# Reading a Valine-Rich Face: A Minibinder Against a Bacterial Transferase

A single asparagine stands out on this site, a polar side chain among valines and isoleucines on the surface of a transferase from *Escherichia coli*. Any binder that covers the greasy patch must also deal with that polar group.

Target sequence: MLKRKIFRLQTRYIIDETAGEVVIGANTRICHGAVIQGPVVIGANCLIGNYAFIRPGTIISNGVKIGFATEIKNAVIEAEATIGPQCFIADSVVANQAYLGAQSTYQ

The binder was an 82-residue minibinder that met the target mainly through three strands.

Starting binder sequence: DEVPAAEIKDALRALFEKDEDIEFINAFIKLRGDKNKVFVFVFIRTSAKASKEYDKRLTKAAKKVVKKYTSHEIVVDILYAA

In silico complex, binder last:
Amino acid sequence: MLKRKIFRLQTRYIIDETAGEVVIGANTRICHGAVIQGPVVIGANCLIGNYAFIRPGTIISNGVKIGFATEIKNAVIEAEATIGPQCFIADSVVANQAYLGAQSTYQ
Amino acid sequence: DEVPAAEIKDALRALFEKDEDIEFINAFIKLRGDKNKVFVFVFIRTSAKASKEYDKRLTKAAKKVVKKYTSHEIVVDILYAA
Repeated sequence: MLKRKIFRLQTRYIIDETAGEVVIGANTRICHGAVIQGPVVIGANCLIGNYAFIRPGTIISNGVKIGFATEIKNAVIEAEATIGPQCFIADSVVANQAYLGAQSTYQ
Repeated sequence: DEVPAAEIKDALRALFEKDEDIEFINAFIKLRGDKNKVFVFVFIRTSAKASKEYDKRLTKAAKKVVKKYTSHEIVVDILYAA
């Protein structure tokens, strides 16, 4: 008989290295549902939010926070930047310590 | 001015491999012509204790090396592996 128990679900995310390596630094948390397609570099102490989509050519420096469902393509995200949910960032540089609110689009 | 990424990576490897506490993993160079900047990300593993002073020392040393290869404005970050 299967008893009712509280199951601890594991965080699941996808690392796709078919086009290039994905490198992730120390203490970076990748939340459930995120997809990272290499080549991608992510530094230390980052938070990659749920269902974020990190696309080829992206480099994320240390201490960056990426919001829920944000998509980033071929961009440099400088240290300590915070990017809100549901953003689209492409082919651009997000400055050190910048704060981008929800649904921002940069390209 | 061209940015010689391979030569920069080799020079950064030589610099950091002198330190027994450091394992050089890779360097990533990205030129943004629209910003006239060279972004250099040095990925290392270190047994030394992290500190702002340590990070600044490594960043300064790396920047000094990179300056030999380009006249562009340089942004250097040290990225730390597990």

The asparagine is the target's Asn74. In the starting design, the binder's Lys30 hydrogen-bonded to it, also reached the backbone of the target's Gly57, and lay against Ile59 and Val76. Nearby on the binder's first strand, Phe28 covered the target's Val41, and Arg32 hydrogen-bonded to the backbone of Asp91 while resting on Ser92 and Val93. On the second strand, Phe39 covered Val76, Glu78 and Val93, Phe41 covered Ile59 and Val76, and Phe43 covered Val23 and Gly25. On the third, Asp77 hydrogen-bonded to Ser61, Ile78 used its backbone to reach Asn62, Leu79 sat on Gly43 and Ser61, and Tyr80 paired backbone to backbone with Ala26. Ala82, the last residue, also touched Ala26.

Every structure here is a computed model, and every verdict on binding comes from a predicted interface score, not a measurement.

## 1. Ala82→Met

The first mutant changed the binder's final residue, in the loop after strand 3. Ala82 was a small side chain resting on the target's Ala26, and the swap put a longer, flexible one in its place.

Predicted binding was reduced, so the starting design remained the best design so far. Met82 still touched Ala26 and nothing more. Elsewhere, the binder's Arg32 gained contacts with Asp91 and the backbone of Asn74. One possible reason is that the extra length brought no new contact to repay the cost of holding a flexible chain in place.

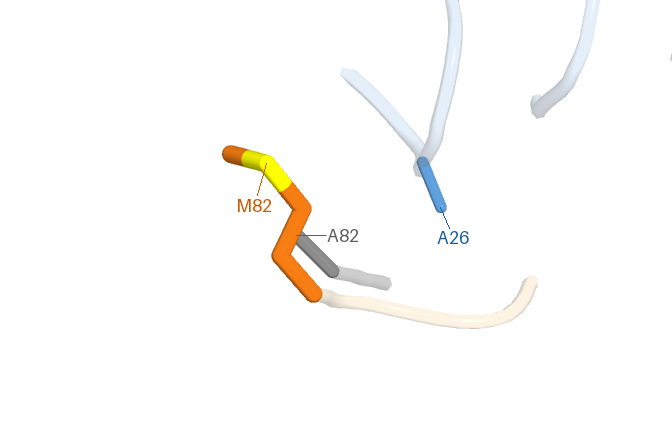
Ala82→Met beside the target's Ala26, with the old side chain in gray, the new one in orange and the target in blue. Only one of the repeated predictions is pictured each time, with dashes for its possible hydrogen bonds; the text goes by what most predictions agree on, which may be fewer bonds.

## 2. Leu79→Phe

Leu79, on the binder's third strand, lay against the target's Gly43 and Ser61. This swap replaced its compact, branched side chain with a flat aromatic ring.

Computed binding went down sharply, and the swap was dropped. The model could not place Phe79 reliably, so there are no new contacts to read. The likeliest explanation is size: the larger ring may not fit where leucine did.

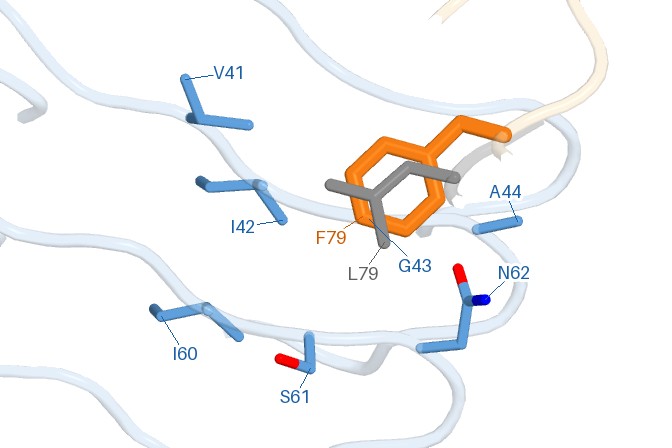
Leu79→Phe near the target's Val41, Ile42, Gly43, Ala44, Ile60, Ser61 and Asn62.

## 3. Leu79→Val

The same leucine, with its contacts to Gly43 and Ser61, was next exchanged for valine, which is also greasy and branched but shorter.

The mutant was inferior by the score, and leucine stayed. Val79 kept Gly43 but no longer reached Ser61. Several contacts shifted around it: the binder's Lys37 formed a salt bridge with the target's Glu78, Phe28 reached Val23, and Phe41 reached Ser61 but left Val76. Arg32 also lost Ser92, and Phe43 lost Gly25. The shorter side chain probably filled its place less completely, and the new salt bridge did not make up the difference.

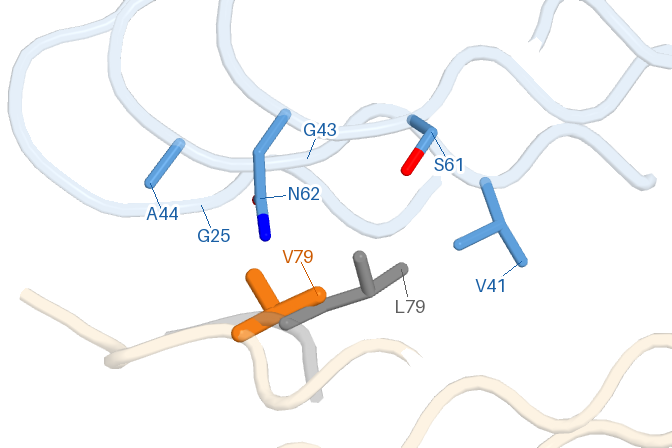
Leu79→Val near the target's Gly25, Val41, Gly43, Ala44, Ser61 and Asn62.

## 4. Phe41→Asn

Phe41, on the binder's second strand, covered the target's Ile59 and Val76. The swap put a small, polar amide in place of its ring.

Predicted binding was greatly reduced, and Phe41 was kept. Asn41 still touched Ile59 but had lost Val76, while Arg32 gained a hydrogen bond to the backbone of Ser92. A polar side chain is a poor partner for isoleucine and valine, which likely explains much of the loss.

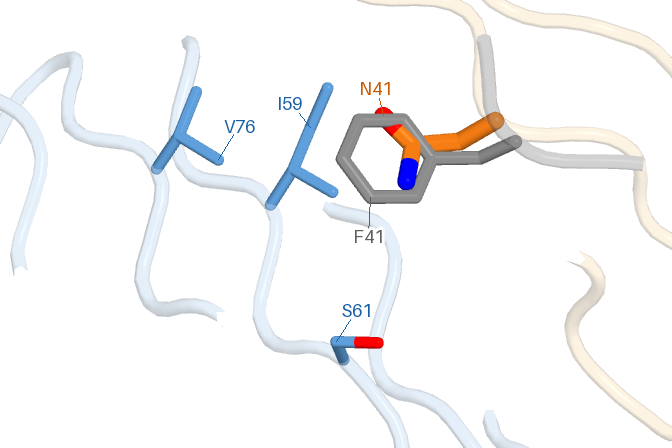
Phe41→Asn near the target's Ile59, Ser61 and Val76.

## 5. Ala81→Met

Ala81 sat in the loop after strand 3, only grazing the target's Gly25 and Ala26. Methionine offered it a much longer greasy side chain.

By the score, this mutant was far inferior to the best design so far, which carried on unchanged. Met81 came near more of the target, Val23 and Ile24 as well as Gly25 and Ala26, but made only marginal contact with any of them. Arg32 moved too, gaining Asn74 and Asp91 and losing Ser92. Perhaps there was too little room for the added bulk to settle.

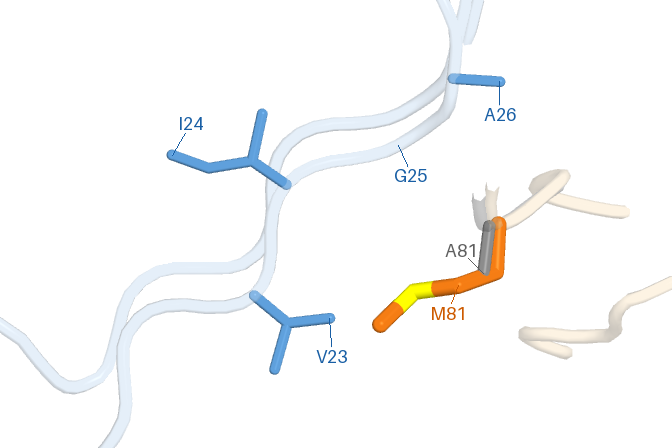
Ala81→Met near the target's Val23, Ile24, Gly25 and Ala26.

## 6. Asp55→Ser

Asp55 lay on the binder's second helix and had no steady contact with the target. The swap removed its negative charge and left a small polar side chain.

Predicted binding was essentially unchanged, and the swap was not carried forward. Ser55 had no steady contact either. Small shifts appeared elsewhere: Arg32 gained Asp91 and the backbone of Asn74, and Phe41 lost Val76. A side chain this far from the target would be expected to matter little.

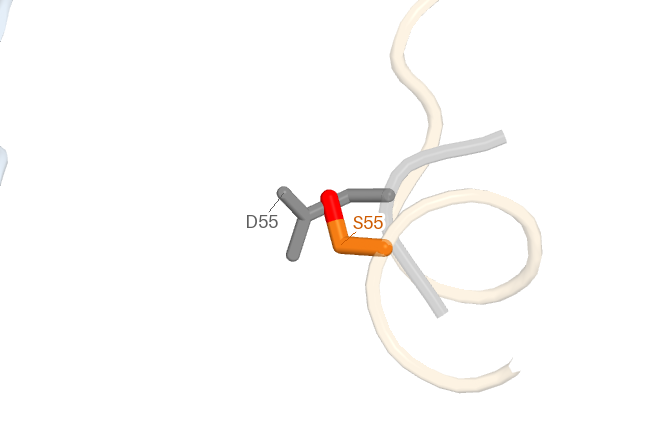
Asp55→Ser on the binder's second helix, with no target residue close enough to be drawn.

## 7. Ala81→Val

Ala81, with its slight contact to Gly25 and Ala26, was tried again, this time as valine, which is bulkier than alanine but shorter than methionine.

Computed binding fell heavily, and alanine remained. Val81 had no reliable modelled position, so its contacts cannot be described. Valine's added bulk may already have been too much here.

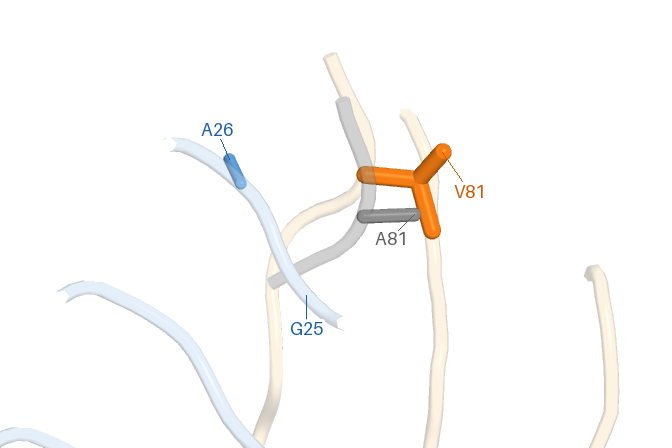
Ala81→Val near the target's Gly25 and Ala26.

## 8. Phe41→Gly

This mutant removed the side chain of Phe41 altogether, and with it the surface that had covered the target's Ile59 and Val76.

The swap was predicted to impair binding severely, and it was not kept. Gly41 had no steady contact with the target. The neighboring Phe39 reached Ile59 but gave up Val93, and Arg32 lost Ser92. The simplest reading is that the greasy contact was lost and the neighbor replaced only part of it.

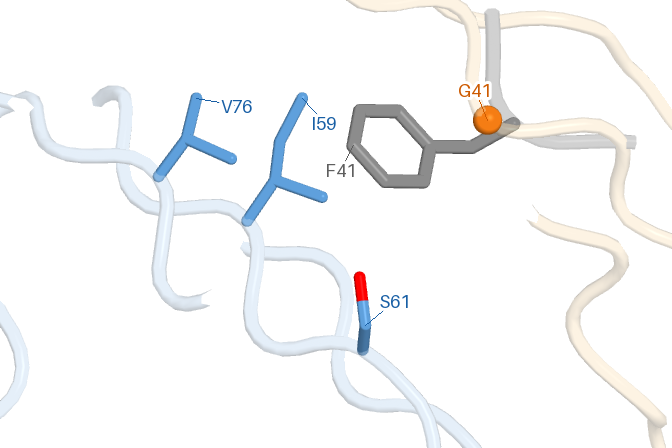
Phe41→Gly near the target's Ile59, Ser61 and Val76.

## 9. Phe41→Glu

Here the ring over Ile59 and Val76 gave way to a side chain of fair length carrying a negative charge.

Predicted binding dropped by a wide margin, leaving the best design so far in place. Glu41 was not short of neighbors, since it lay against the target's Val41 and Ile59. Phe28 also gained Val23, and Arg32 gained the backbone of Asn74. The probable fault was the kind of contact: a charged group gains little from lying against greasy side chains.

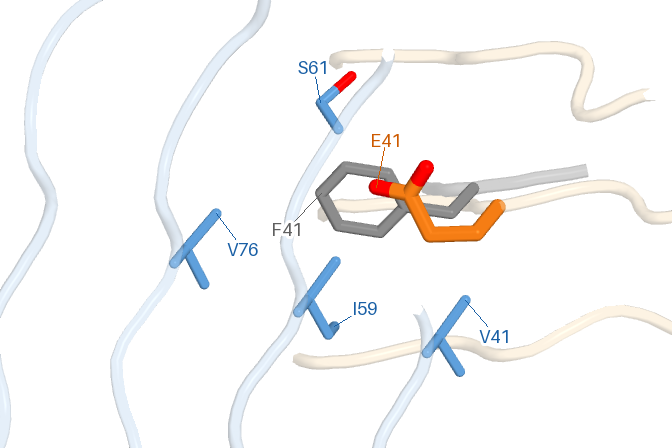
Phe41→Glu near the target's Val41, Ile59, Ser61 and Val76.

## 10. Phe43→Leu

Phe43, at the far end of the second strand's row of phenylalanines, covered the target's Val23 and Gly25. Leucine kept the greasy character but not the ring.

The mutant came out inferior by the score, and Phe43 stayed. Leu43 held on to Val23 but lost Gly25, and Lys30 no longer touched Val76. The smaller side chain likely covered less of the surface.

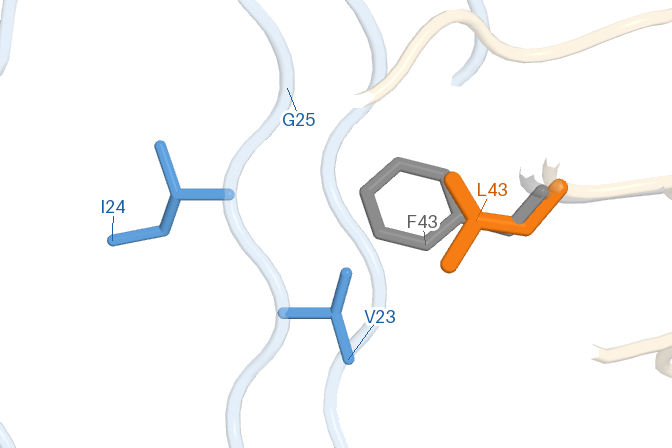
Phe43→Leu near the target's Val23, Ile24 and Gly25.

## 11. Phe28→Tyr

Phe28, on the binder's first strand, lay against the target's Val41. The swap kept the aromatic ring and added a hydroxyl group.

Predicted binding was improved, so Tyr28 was carried forward and this mutant became the best design so far. Tyr28 still covered Val41, while Arg32 gained a hydrogen bond to the backbone of Asn74 and lost Ser92. Keeping the ring preserved the greasy contact, and the hydroxyl may suit partly polar surroundings, though the model shows no new bond from it.

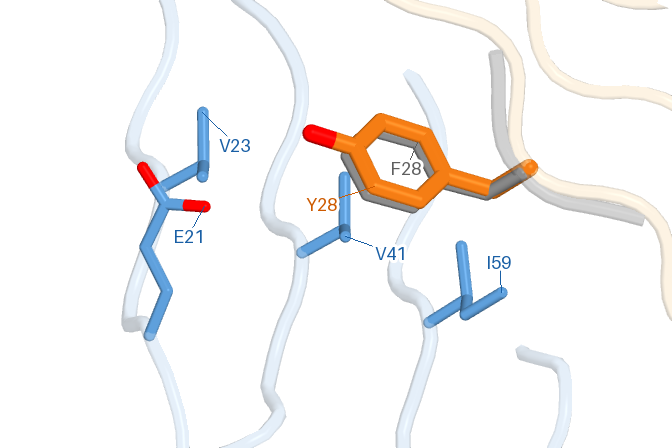
Phe28→Tyr near the target's Glu21, Val23, Val41 and Ile59.

## 12. Ala82→Pro

With Tyr28 in place, the final residue was revisited. Ala82 still rested on Ala26, and proline offered a rigid, slightly larger greasy side chain.

The score barely distinguished the two, and alanine was retained. Pro82 kept Ala26 and added Gly25. That extra contact was evidently worth little in the prediction.

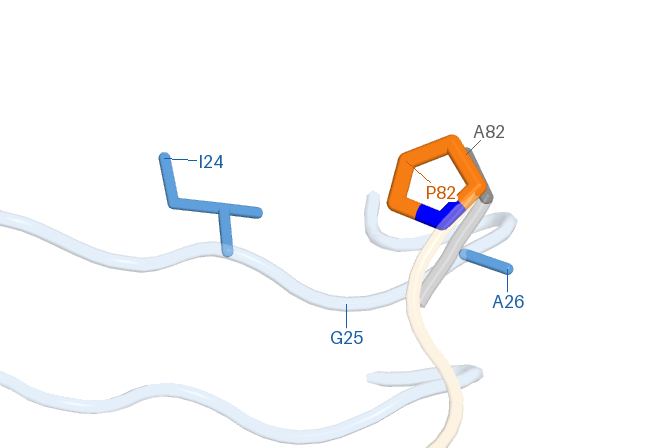
Ala82→Pro near the target's Ile24, Gly25 and Ala26.

## 13. Leu79→Ala

Leu79, still seated on Gly43 and Ser61, was cut back to a single methyl group.

This was predicted to impair binding, and leucine stayed. Ala79 only grazed the target's Ala44 and Asn62, while Tyr28 gained Val23. The lost greasy surface is the likely cause.

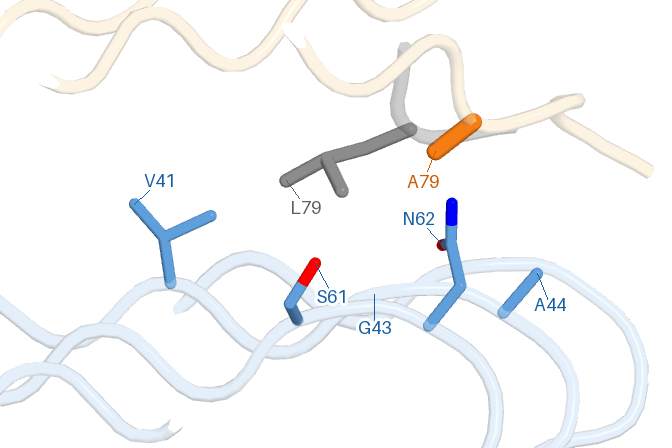
Leu79→Ala near the target's Val41, Gly43, Ala44, Ser61 and Asn62.

## 14. Leu79→Phe

The phenylalanine swap was made again, now alongside Tyr28. Leu79 had the same two partners as before, Gly43 and Ser61.

Computed binding again went down sharply, and the swap was rejected. The new ring still had no dependable position. Tyr28 had not made the site any more welcoming to it, which fits the earlier suggestion that the ring is too large.

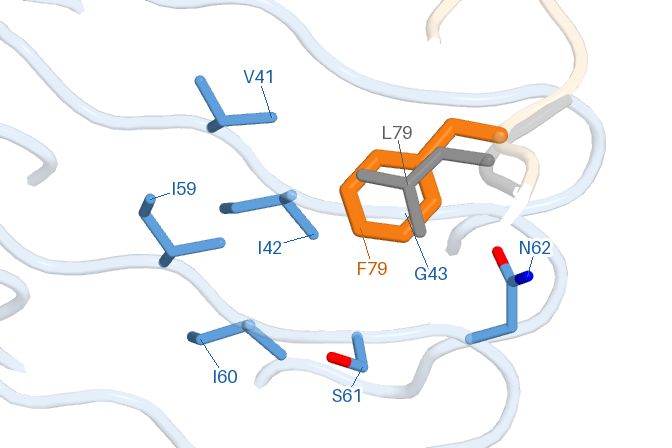
Leu79→Phe, with Tyr28 present, near the target's Val41, Ile42, Gly43, Ile59, Ile60, Ser61 and Asn62.

## 15. Leu79→Lys

This mutant exchanged the leucine on Gly43 and Ser61 for a long side chain ending in a positive charge.

Predicted binding was far lower, and Leu79 was kept. Lys79 could not be placed with confidence. A charged chain probably could not replace the compact greasy contact.

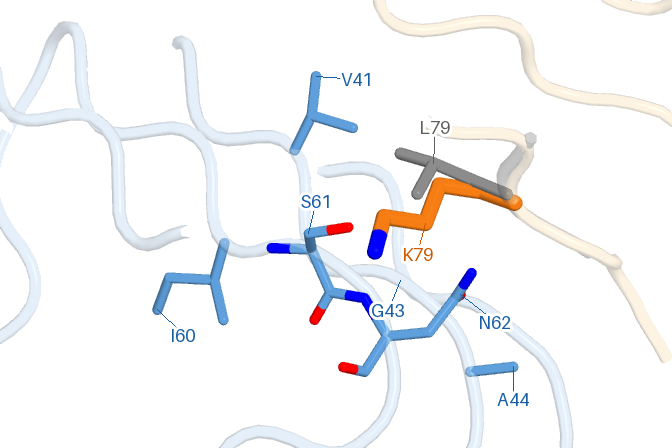
Leu79→Lys laid onto the earlier design's pose, near the target's Val41, Gly43, Ala44, Ile60, Ser61 and Asn62.

## 16. Phe41→Asn

Asparagine was also tested a second time in place of Phe41, which still covered Ile59 and Val76, now with Tyr28 present.

The mutant was again much inferior, and the best design so far stood. Asn41 touched Ile59 but not Val76. Arg32 exchanged its bond to the backbone of Asn74 for contacts with Ser92, including a hydrogen bond to its backbone. As before, a polar group facing greasy residues is the likely problem.

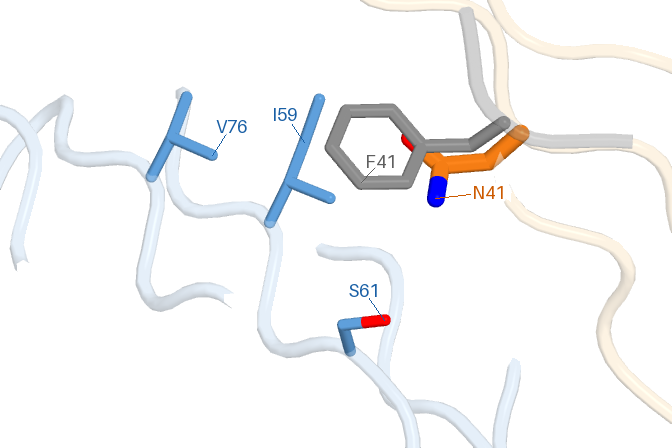
Phe41→Asn, with Tyr28 present, near the target's Ile59, Ser61 and Val76.

## 17. Val75→Ser

Val75, on the third strand, only grazed the target's Glu78. Serine is smaller, and polar where valine is greasy.

The mutant was superior by the score, so Ser75 joined Tyr28 in a new best design. Ser75 grazed Glu78 just as valine had, so the contacts do not explain the gain. A polar side chain may simply be more at ease beside a charged one.

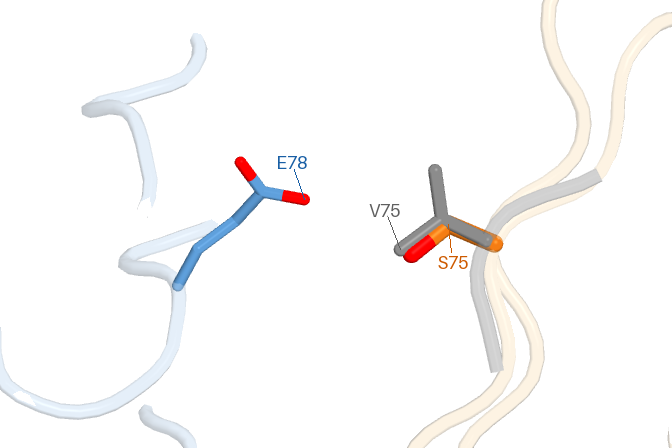
Val75→Ser near the target's Glu78.

## The final design

The overall best design was the last mutant, which carried Phe28→Tyr + Val75→Ser. Its predicted binding was far better than that of the starting design, and its interface was modelled with confidence.

Final binder sequence: DEVPAAEIKDALRALFEKDEDIEFINAYIKLRGDKNKVFVFVFIRTSAKASKEYDKRLTKAAKKVVKKYTSHEISVDILYAA

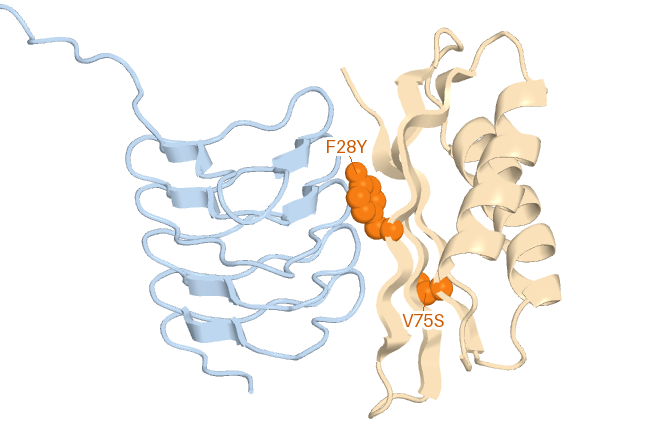
The whole final complex, with the target in pale blue, the binder in pale orange and the side chains that differ from the start as orange spheres.

## What this target wants from a binder

The predictions favor a greasy, well-fitted center. Position 41, over the target's Ile59 and Val76, should stay phenylalanine: asparagine, glycine and glutamate were all far worse, even when some contact survived. Position 43, over Val23 and Gly25, favors phenylalanine over leucine. Position 28, over Val41, favors an aromatic ring with a hydroxyl.

Position 79, against Gly43 and Ser61, favors leucine. The smaller valine and alanine were worse, and phenylalanine and lysine far worse, so both underfilling and overfilling are best avoided. Position 81, near Gly25 and Ala26, favors alanine over the bulkier valine and methionine. At position 82, alanine and proline were about equal and methionine was worse.

At the edge, position 75 favors serine near Glu78, for reasons the contacts leave open. Lys30, which serves Asn74 and the backbone of Gly57, and Arg32, which serves the backbone of Asp91, were never varied. Keeping them is sensible but untested, as it is for Phe39, Asp77, Ile78 and Tyr80.

Finally, an added contact is weak evidence by itself. Arg32's bond to the backbone of Asn74 appeared in mutants predicted to be better, unchanged and worse. What mattered more, it seems, was matching greasy with greasy and keeping each side chain to the size its place allows.